Designing a minibinder against CyaY

The target was the iron-sulfur cluster assembly protein CyaY from Betaproteobacteria.

Target sequence: MQNPIEKIEDSEFKEFANLAIDKVEQALEKLFETTDFDVDTERQGSNVLNIKFPNNTVIVINLQTPLHELWLAAKEGGYHFRWAGTKASPLWLDTKTNEEFFTAVSRHISKQGGVNLTIN

Starting binder, 91 residues: MLTAEQILKIREILKLPPEEAVKKLKELSEEWKKEDPSLELVIKDYVDQEEDEEGNRAFSFVADIGNYQIIIIENTSKEEDYKIAYLSELN

Predicted complex (target, then binder):
Amino acid sequence: MQNPIEKIEDSEFKEFANLAIDKVEQALEKLFETTDFDVDTERQGSNVLNIKFPNNTVIVINLQTPLHELWLAAKEGGYHFRWAGTKASPLWLDTKTNEEFFTAVSRHISKQGGVNLTIN
Amino acid sequence: MLTAEQILKIREILKLPPEEAVKKLKELSEEWKKEDPSLELVIKDYVDQEEDEEGNRAFSFVADIGNYQIIIIENTSKEEDYKIAYLSELN
């Protein structure tokens, strides 16, 4: 009997969450290459990306497997994103506002870094 | 502004389990804000997902105190177990 369960599996969640984190890292690398915008990034295994800005503020992006959520801690607060996509069309939405993850990350990085970054 | 002694005290508290750390930070903030109102702990995110049947737990605390921000994050699962505790300057 096919199962109508809409839950994402842990391994699928981790795969998609890491693709999202990779995308953020790649965007920061590209920004450095084109504008000399310099942040200190550190990946802690596959679960955490730390971003330290020249003004000493930080952003932490991490995955929370028990909740199947992607988390963003920024100067303005903490934000939590649920999976709402498909394999062909990844999508992460804020659990309170439905703001899209890359839109939120772009805004927080841009504000804390004093730059104009857009991640899709 | 936090003094050097206050920063050191917060760093020691951040070594504690997250729930205990938050409790002590709230107590410190109540004491310190009597002399300096800017030392009120301004909580911007707080998630304490109690341990489930499989032992999974999730925790997030983001708060400002004076010119610093405190970030505490914990994830416990079958595959991974990590804790992050940062005290970072806002300026």

All the structures and outcomes here are model predictions, and none was measured in an experiment.

Round 1. The binder bearing Ser60 to Val was predicted to stick to the target far worse than the starting design. The serine, on the binder's second strand, had rested against the target's Trp71. With valine, no reliable bound pose emerged. Perhaps that spot had too little room for a branched side chain.

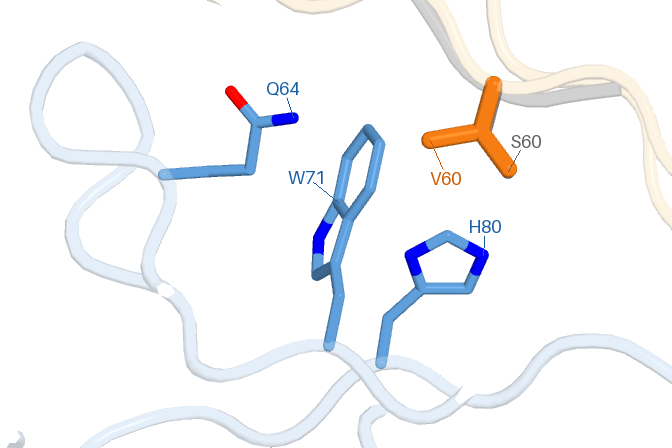
Binder Ser60 to Val, overlaid on the earlier pose near target Gln64, Trp71 and His80, with the old side chain gray, the new one orange and target residues blue. Each close-up shows one of several predicted models, with close polar atoms joined by dashes; only those that persist from model to model count as bonds in the text.

Round 2. Applied to the starting binder, Tyr82 to Asn was predicted to be highly detrimental to binding. From the fourth strand, the tyrosine had lain against the target's Asn47 and Val48 and hydrogen-bonded to its Asn62 and Leu63 backbone. The variant could not be placed with confidence. Asparagine presumably lacked both the ring's surface and its reach.

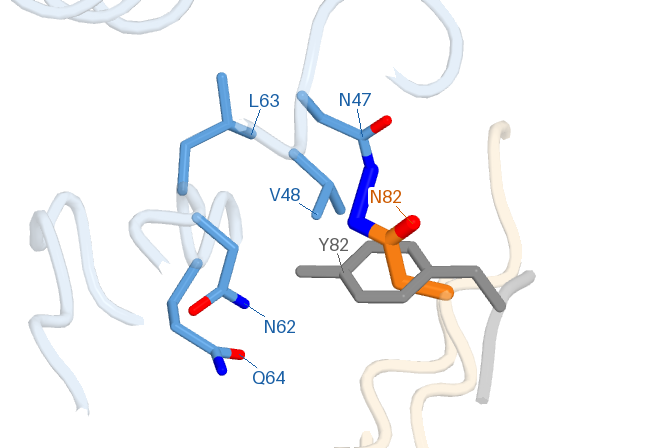
Binder Tyr82 to Asn, with target Asn47, Val48, Asn62 and Leu63.

Round 3. Swapped into the starting design, Tyr82 to Trp impaired predicted binding. Tryptophan still covered the target's Asn47 and Val48, but both hydrogen bonds disappeared. The pose shifted, costing contacts with the target's Trp71, Ala74 and Gly77. A ring alone was apparently not enough, and tyrosine's shape and hydroxyl seemed to matter too.

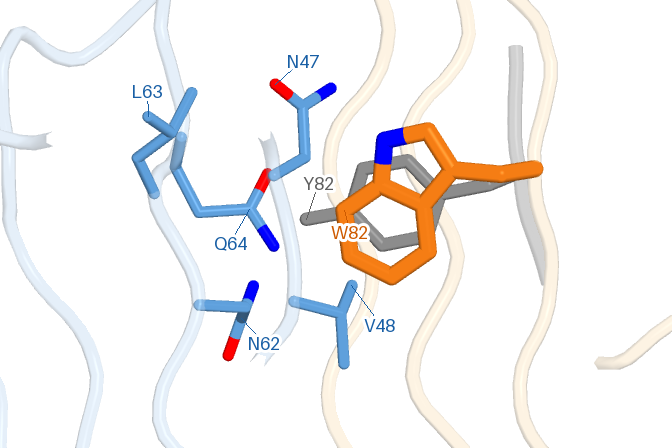
Binder Tyr82 to Trp, with target Asn47, Val48, Asn62 and Leu63.

Round 4. Here was the call for Glu80 to Asp: predicted binding was up. On the fourth strand, glutamate had hydrogen-bonded to the target's Asn47. Aspartate kept that bond, added one to the target's Thr65 and formed a salt bridge with its Lys14. The shorter side chain probably held the charge in a better place. Elsewhere, binder Asp45 gained a hydrogen bond to target Trp71, while binder Asn75 let go of target Gln64. This design became the current lead.

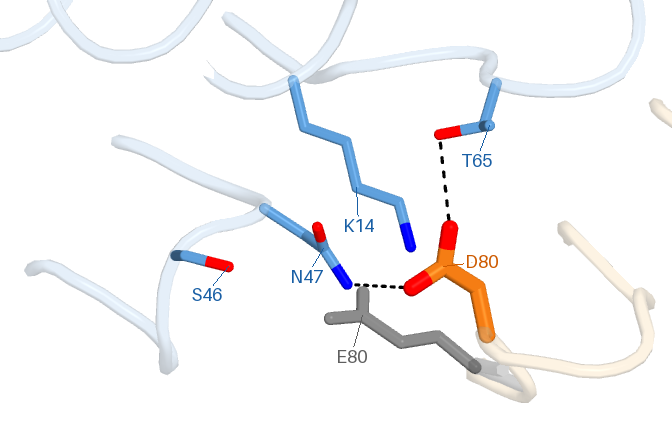
Binder Glu80 to Asp, with target Lys14, Asn47 and Thr65.

Round 5. Grafting Ser60 to Glu onto the current lead greatly loosened its modelled grip on the target. Where serine had sat against the target's Trp71, glutamate left no dependable pose. Both a greasy and a charged replacement had now fared badly, which suggested that small size was what counted.

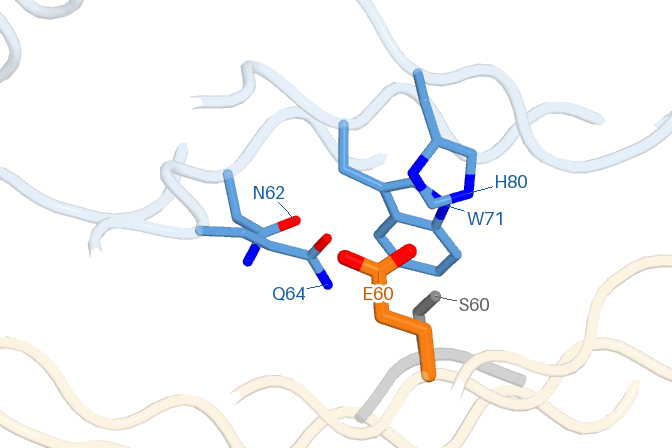
Binder Ser60 to Glu, overlaid on the earlier pose near target Asn62, Gln64, Trp71 and His80.

Round 6. Against the current lead, Gln49 to Ile together with Ser60 to Val likely lost on binding, and by a wide margin. Each kept its partner on the target, Leu67 for the first-strand isoleucine and Trp71 for the valine. But the binder shifted, giving up its hydrogen bond to that tryptophan and its contacts with target Pro66 and His80. Valine was the likelier cause, given round 1, though the isoleucine was never tried alone.

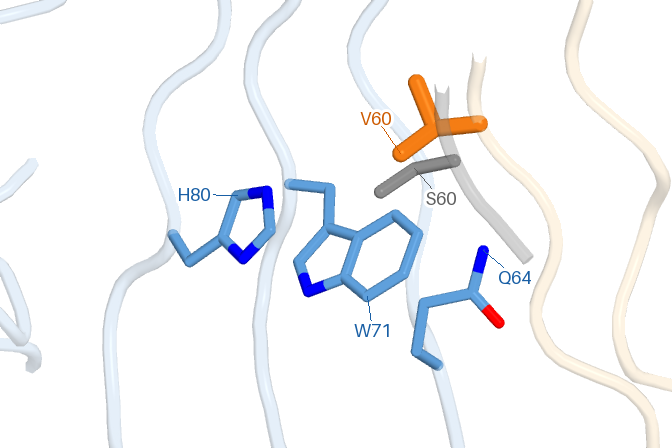
Binder Ser60 to Val, with target Gln64, Trp71 and His80.

Round 7. The binder bearing Gln49 to Asp and Val62 to Thr was expected to stick less well than the current lead. Glutamine had touched the target's Leu67, and the second-strand valine had nestled against its Trp71 and Gly77. The binder took a different pose, in which neither new residue kept a lasting contact. Both swaps made a packing side chain more polar, and this round could not separate their effects.

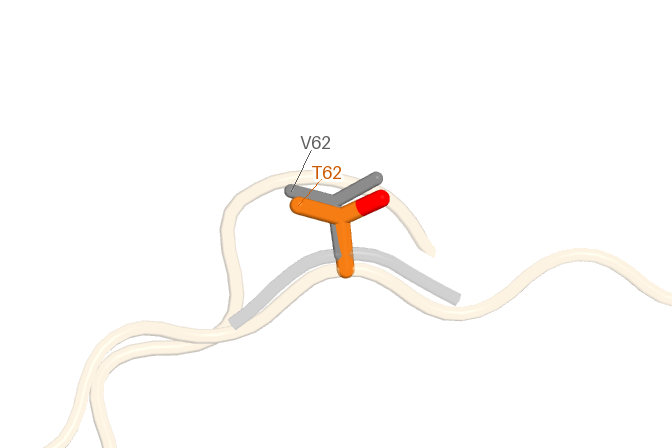
Binder Val62 to Thr, with the old binder overlaid on the new pose and no target residue near enough to draw.

Round 8. Applied together, Phe61 to Tyr and Gln69 to Asn were predicted to be severely detrimental to binding. The binder's phenylalanine had only grazed target Trp71, whereas its third-strand glutamine had hydrogen-bonded to the backbone of target Ala74 and Lys75. No convincing pose remained. Asparagine may have been too short for those bonds, but the tyrosine could also have been responsible.

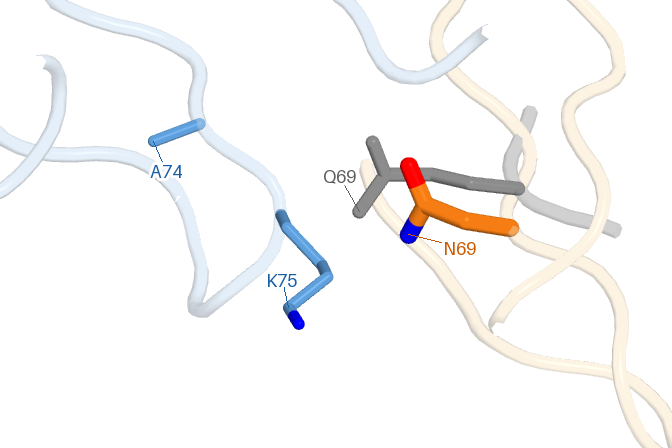
Binder Gln69 to Asn, with target Ala74 and Lys75.

Round 9. Swapped into the current lead, Ile73 to Thr boosted predicted binding. On the third strand, isoleucine had pressed against the target's Val60, Asn62 and Trp71. Threonine kept the tryptophan contact and hydrogen-bonded to the target's Asn62 and Gln64. Its hydroxyl apparently gave those amides a partner that a hydrocarbon could not supply. The swap joined Asp80 in the current lead.

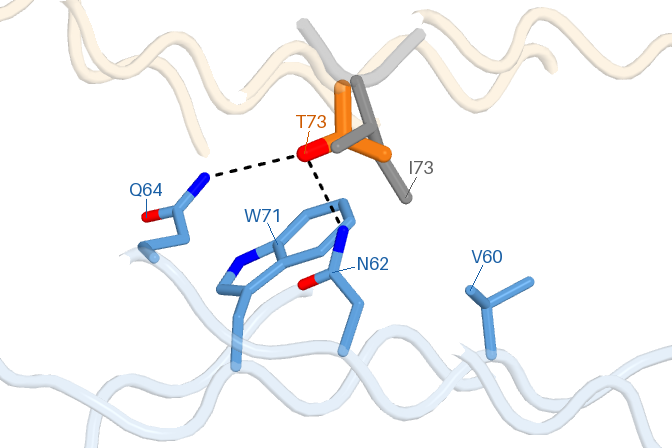
Binder Ile73 to Thr, with target Val60, Asn62, Gln64 and Trp71.

Round 10. The call for Val47 to Leu with Ile71 to Ala was that predicted binding stayed about flat. On the first strand, leucine kept valine's contact with target His80 and also reached target Leu67. On the third, alanine only brushed the target's Trp71 and Ala73, where isoleucine had fitted against both. A gain may have offset a loss, or neither mattered much. The pair was not kept.

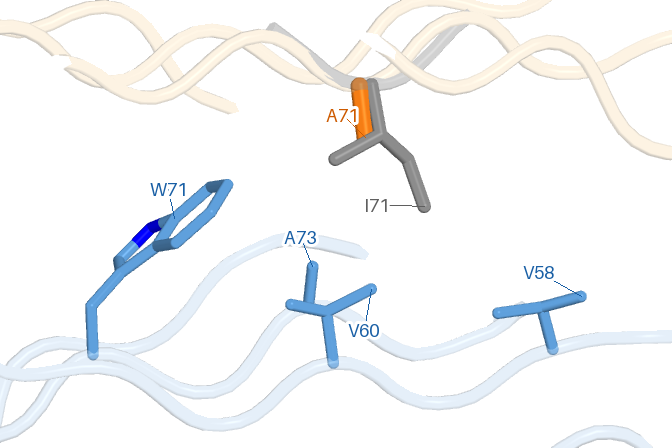
Binder Ile71 to Ala, with target Val60, Trp71 and Ala73.

Round 11. Grafting Val47 to Asp and Glu79 to Asp onto the current lead improved its computed grip. Binder Asp47 leaned on the target's His80 as valine had. In a binder loop, Asp79 gave up glutamate's salt bridge to target Lys14 and hardly reached it. Binder Asn75 picked up a contact with target Thr65. These changes did not clearly explain the gain, and neither swap could be credited alone. Both were carried into the current lead.

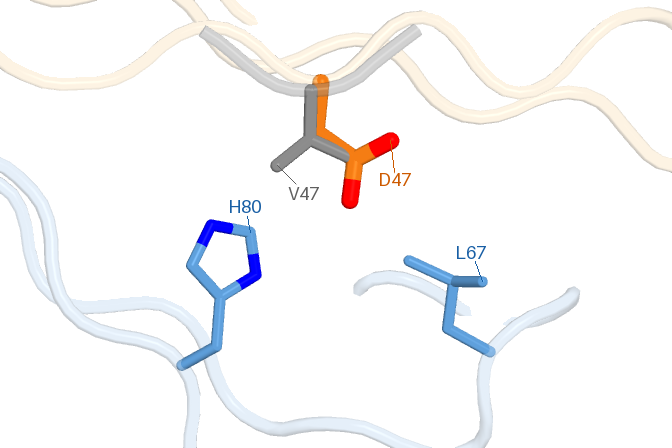
Binder Val47 to Asp, with target Leu67 and His80.

Round 12. Against the current lead, Ile84 to Phe with Tyr86 to Ile likely lost heavily on binding. On the fourth strand, Ile84 had covered target Val48, while Tyr86 had touched target Asn50 and Val60 and hydrogen-bonded to the former. The binder shifted, bringing both new side chains onto the target's Val60 and Ala73, and the isoleucine onto its Asn62 and Trp71 as well. The hydrogen bonds to target Asn50 and Asn47 went. The new packing apparently could not make up for the old alignment.

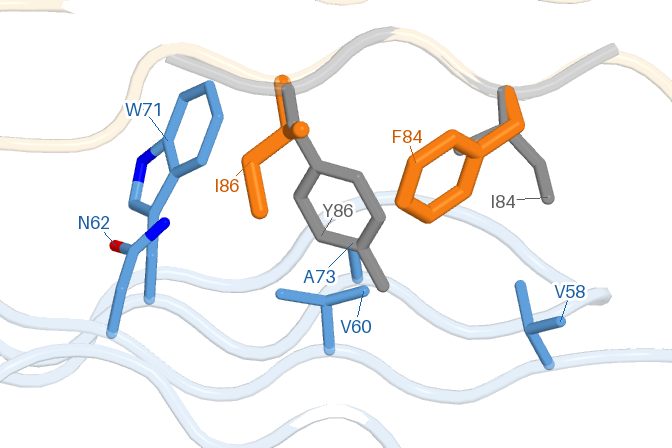
Binder Ile84 to Phe and Tyr86 to Ile, with the old binder overlaid on the new pose near target Val60, Asn62, Trp71 and Ala73.

Round 13. The binder bearing Gln69 to Arg was predicted to stick far worse than the current lead. Arginine preserved the hydrogen bonds to the backbone of target Ala74 and Lys75, and even lay against that lysine. However, binder Lys44 lost its bond to the same lysine's backbone, and both it and binder Val62 came away from target Gly77. The long, positive side chain may have crowded or repelled its neighbours.

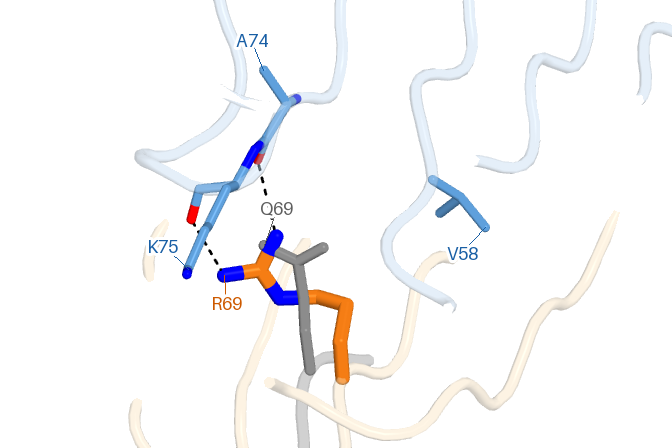
Binder Gln69 to Arg, with target Val58, Ala74 and Lys75.

Round 14. Applied to the current lead, Phe59 to Val was predicted to be roughly neutral for binding. This second-strand residue hydrogen-bonded to target Gln64 through its own backbone, which valine did too, so the ring seemed dispensable. Binder Asn75 changed partners and binder Asp47 left target His80, with little net effect. Phenylalanine stayed.

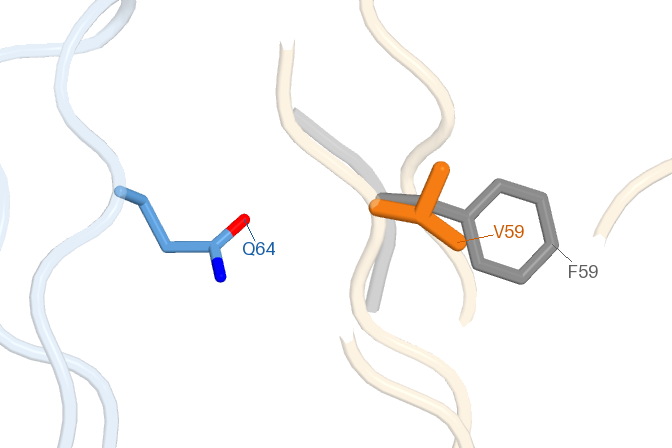
Binder Phe59 to Val, with target Gln64.

Round 15. Swapped into the current lead, Val62 to Thr sharply impaired predicted binding. As in round 7, the contacts with target Trp71 and Gly77 vanished and the binder settled differently, but this time the swap stood alone. Threonine is nearly valine's shape, so the likely problem was a hydroxyl where the surface favored a methyl group.

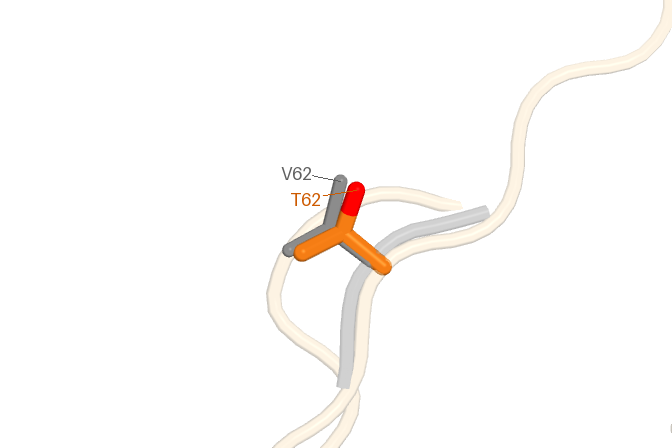
Binder Val62 to Thr, with the old binder overlaid on the new pose and no target residue within drawing range.

Round 16. For Asn91 to Gln, the call was that predicted binding was essentially flat. The binder's terminal asparagine had hydrogen-bonded to the backbone of target Asn55 and, through its own backbone, to target Lys75. Glutamine scarcely met either, and binder Leu90 also lost its bond to that lysine. These bonds at a presumably mobile chain end seemed to add little. The swap was not kept.

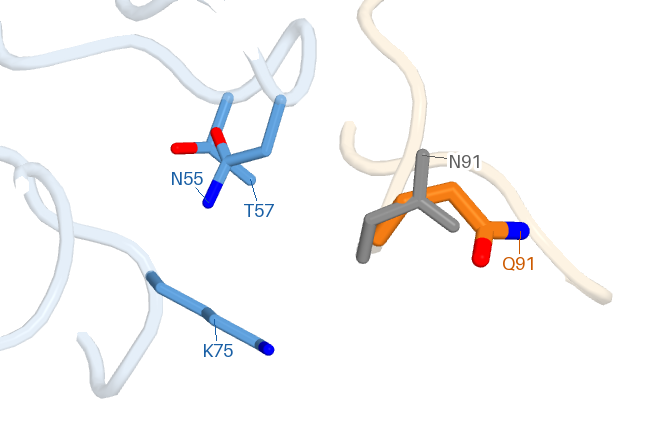
Binder Asn91 to Gln, with target Asn55, Thr57 and Lys75.

The best design overall was the one from round 11, carrying Val47 to Asp, Ile73 to Thr, Glu79 to Asp and Glu80 to Asp. It was predicted to bind far better than the start, with a confidently modelled interface.

Final sequence: MLTAEQILKIREILKLPPEEAVKKLKELSEEWKKEDPSLELVIKDYDDQEEDEEGNRAFSFVADIGNYQIIITENTSKDDDYKIAYLSELN

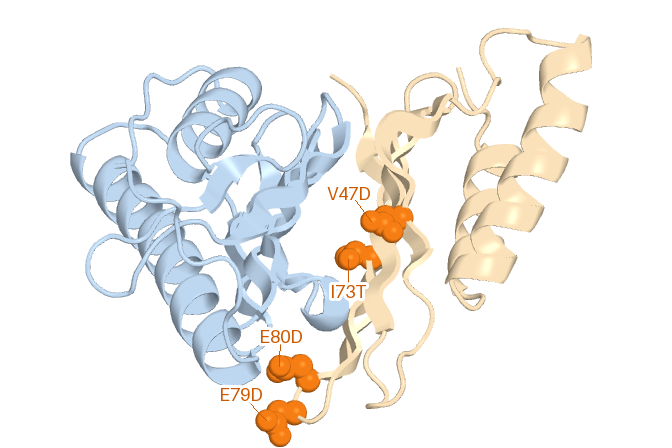
The final complex, with the target pale blue, the binder pale orange and the side chains that differ from the start as orange spheres.

What did this target want? The predictions favored binder strands laid across the target's sheet, with a close fit around its Trp71. That meant a small serine at binder position 60 and a nonpolar valine at 62. Beside them, they favored threonine at 73 to bond with target Asn62 and Gln64, and a short acid at 80 for target Lys14 and Asn47. Glutamine was preferred at binder position 69, against the backbone of target Ala74 and Lys75. Tyrosine was preferred at 82, although in the final model it retained only its packing on target Val48.

Binder Ile84 and Tyr86, facing target Val48 and Asn50, were supported only as a pair, as were the aspartates at 47 and 79. Binder positions 59 and 91 each tolerated the swap tried. The predictions argued against more bulk at binder position 60, a hydroxyl at 62, arginine at 69, and asparagine or tryptophan at 82. Above all, they favored polar groups placed where the target offered partners, and side chains that left the binder's pose undisturbed.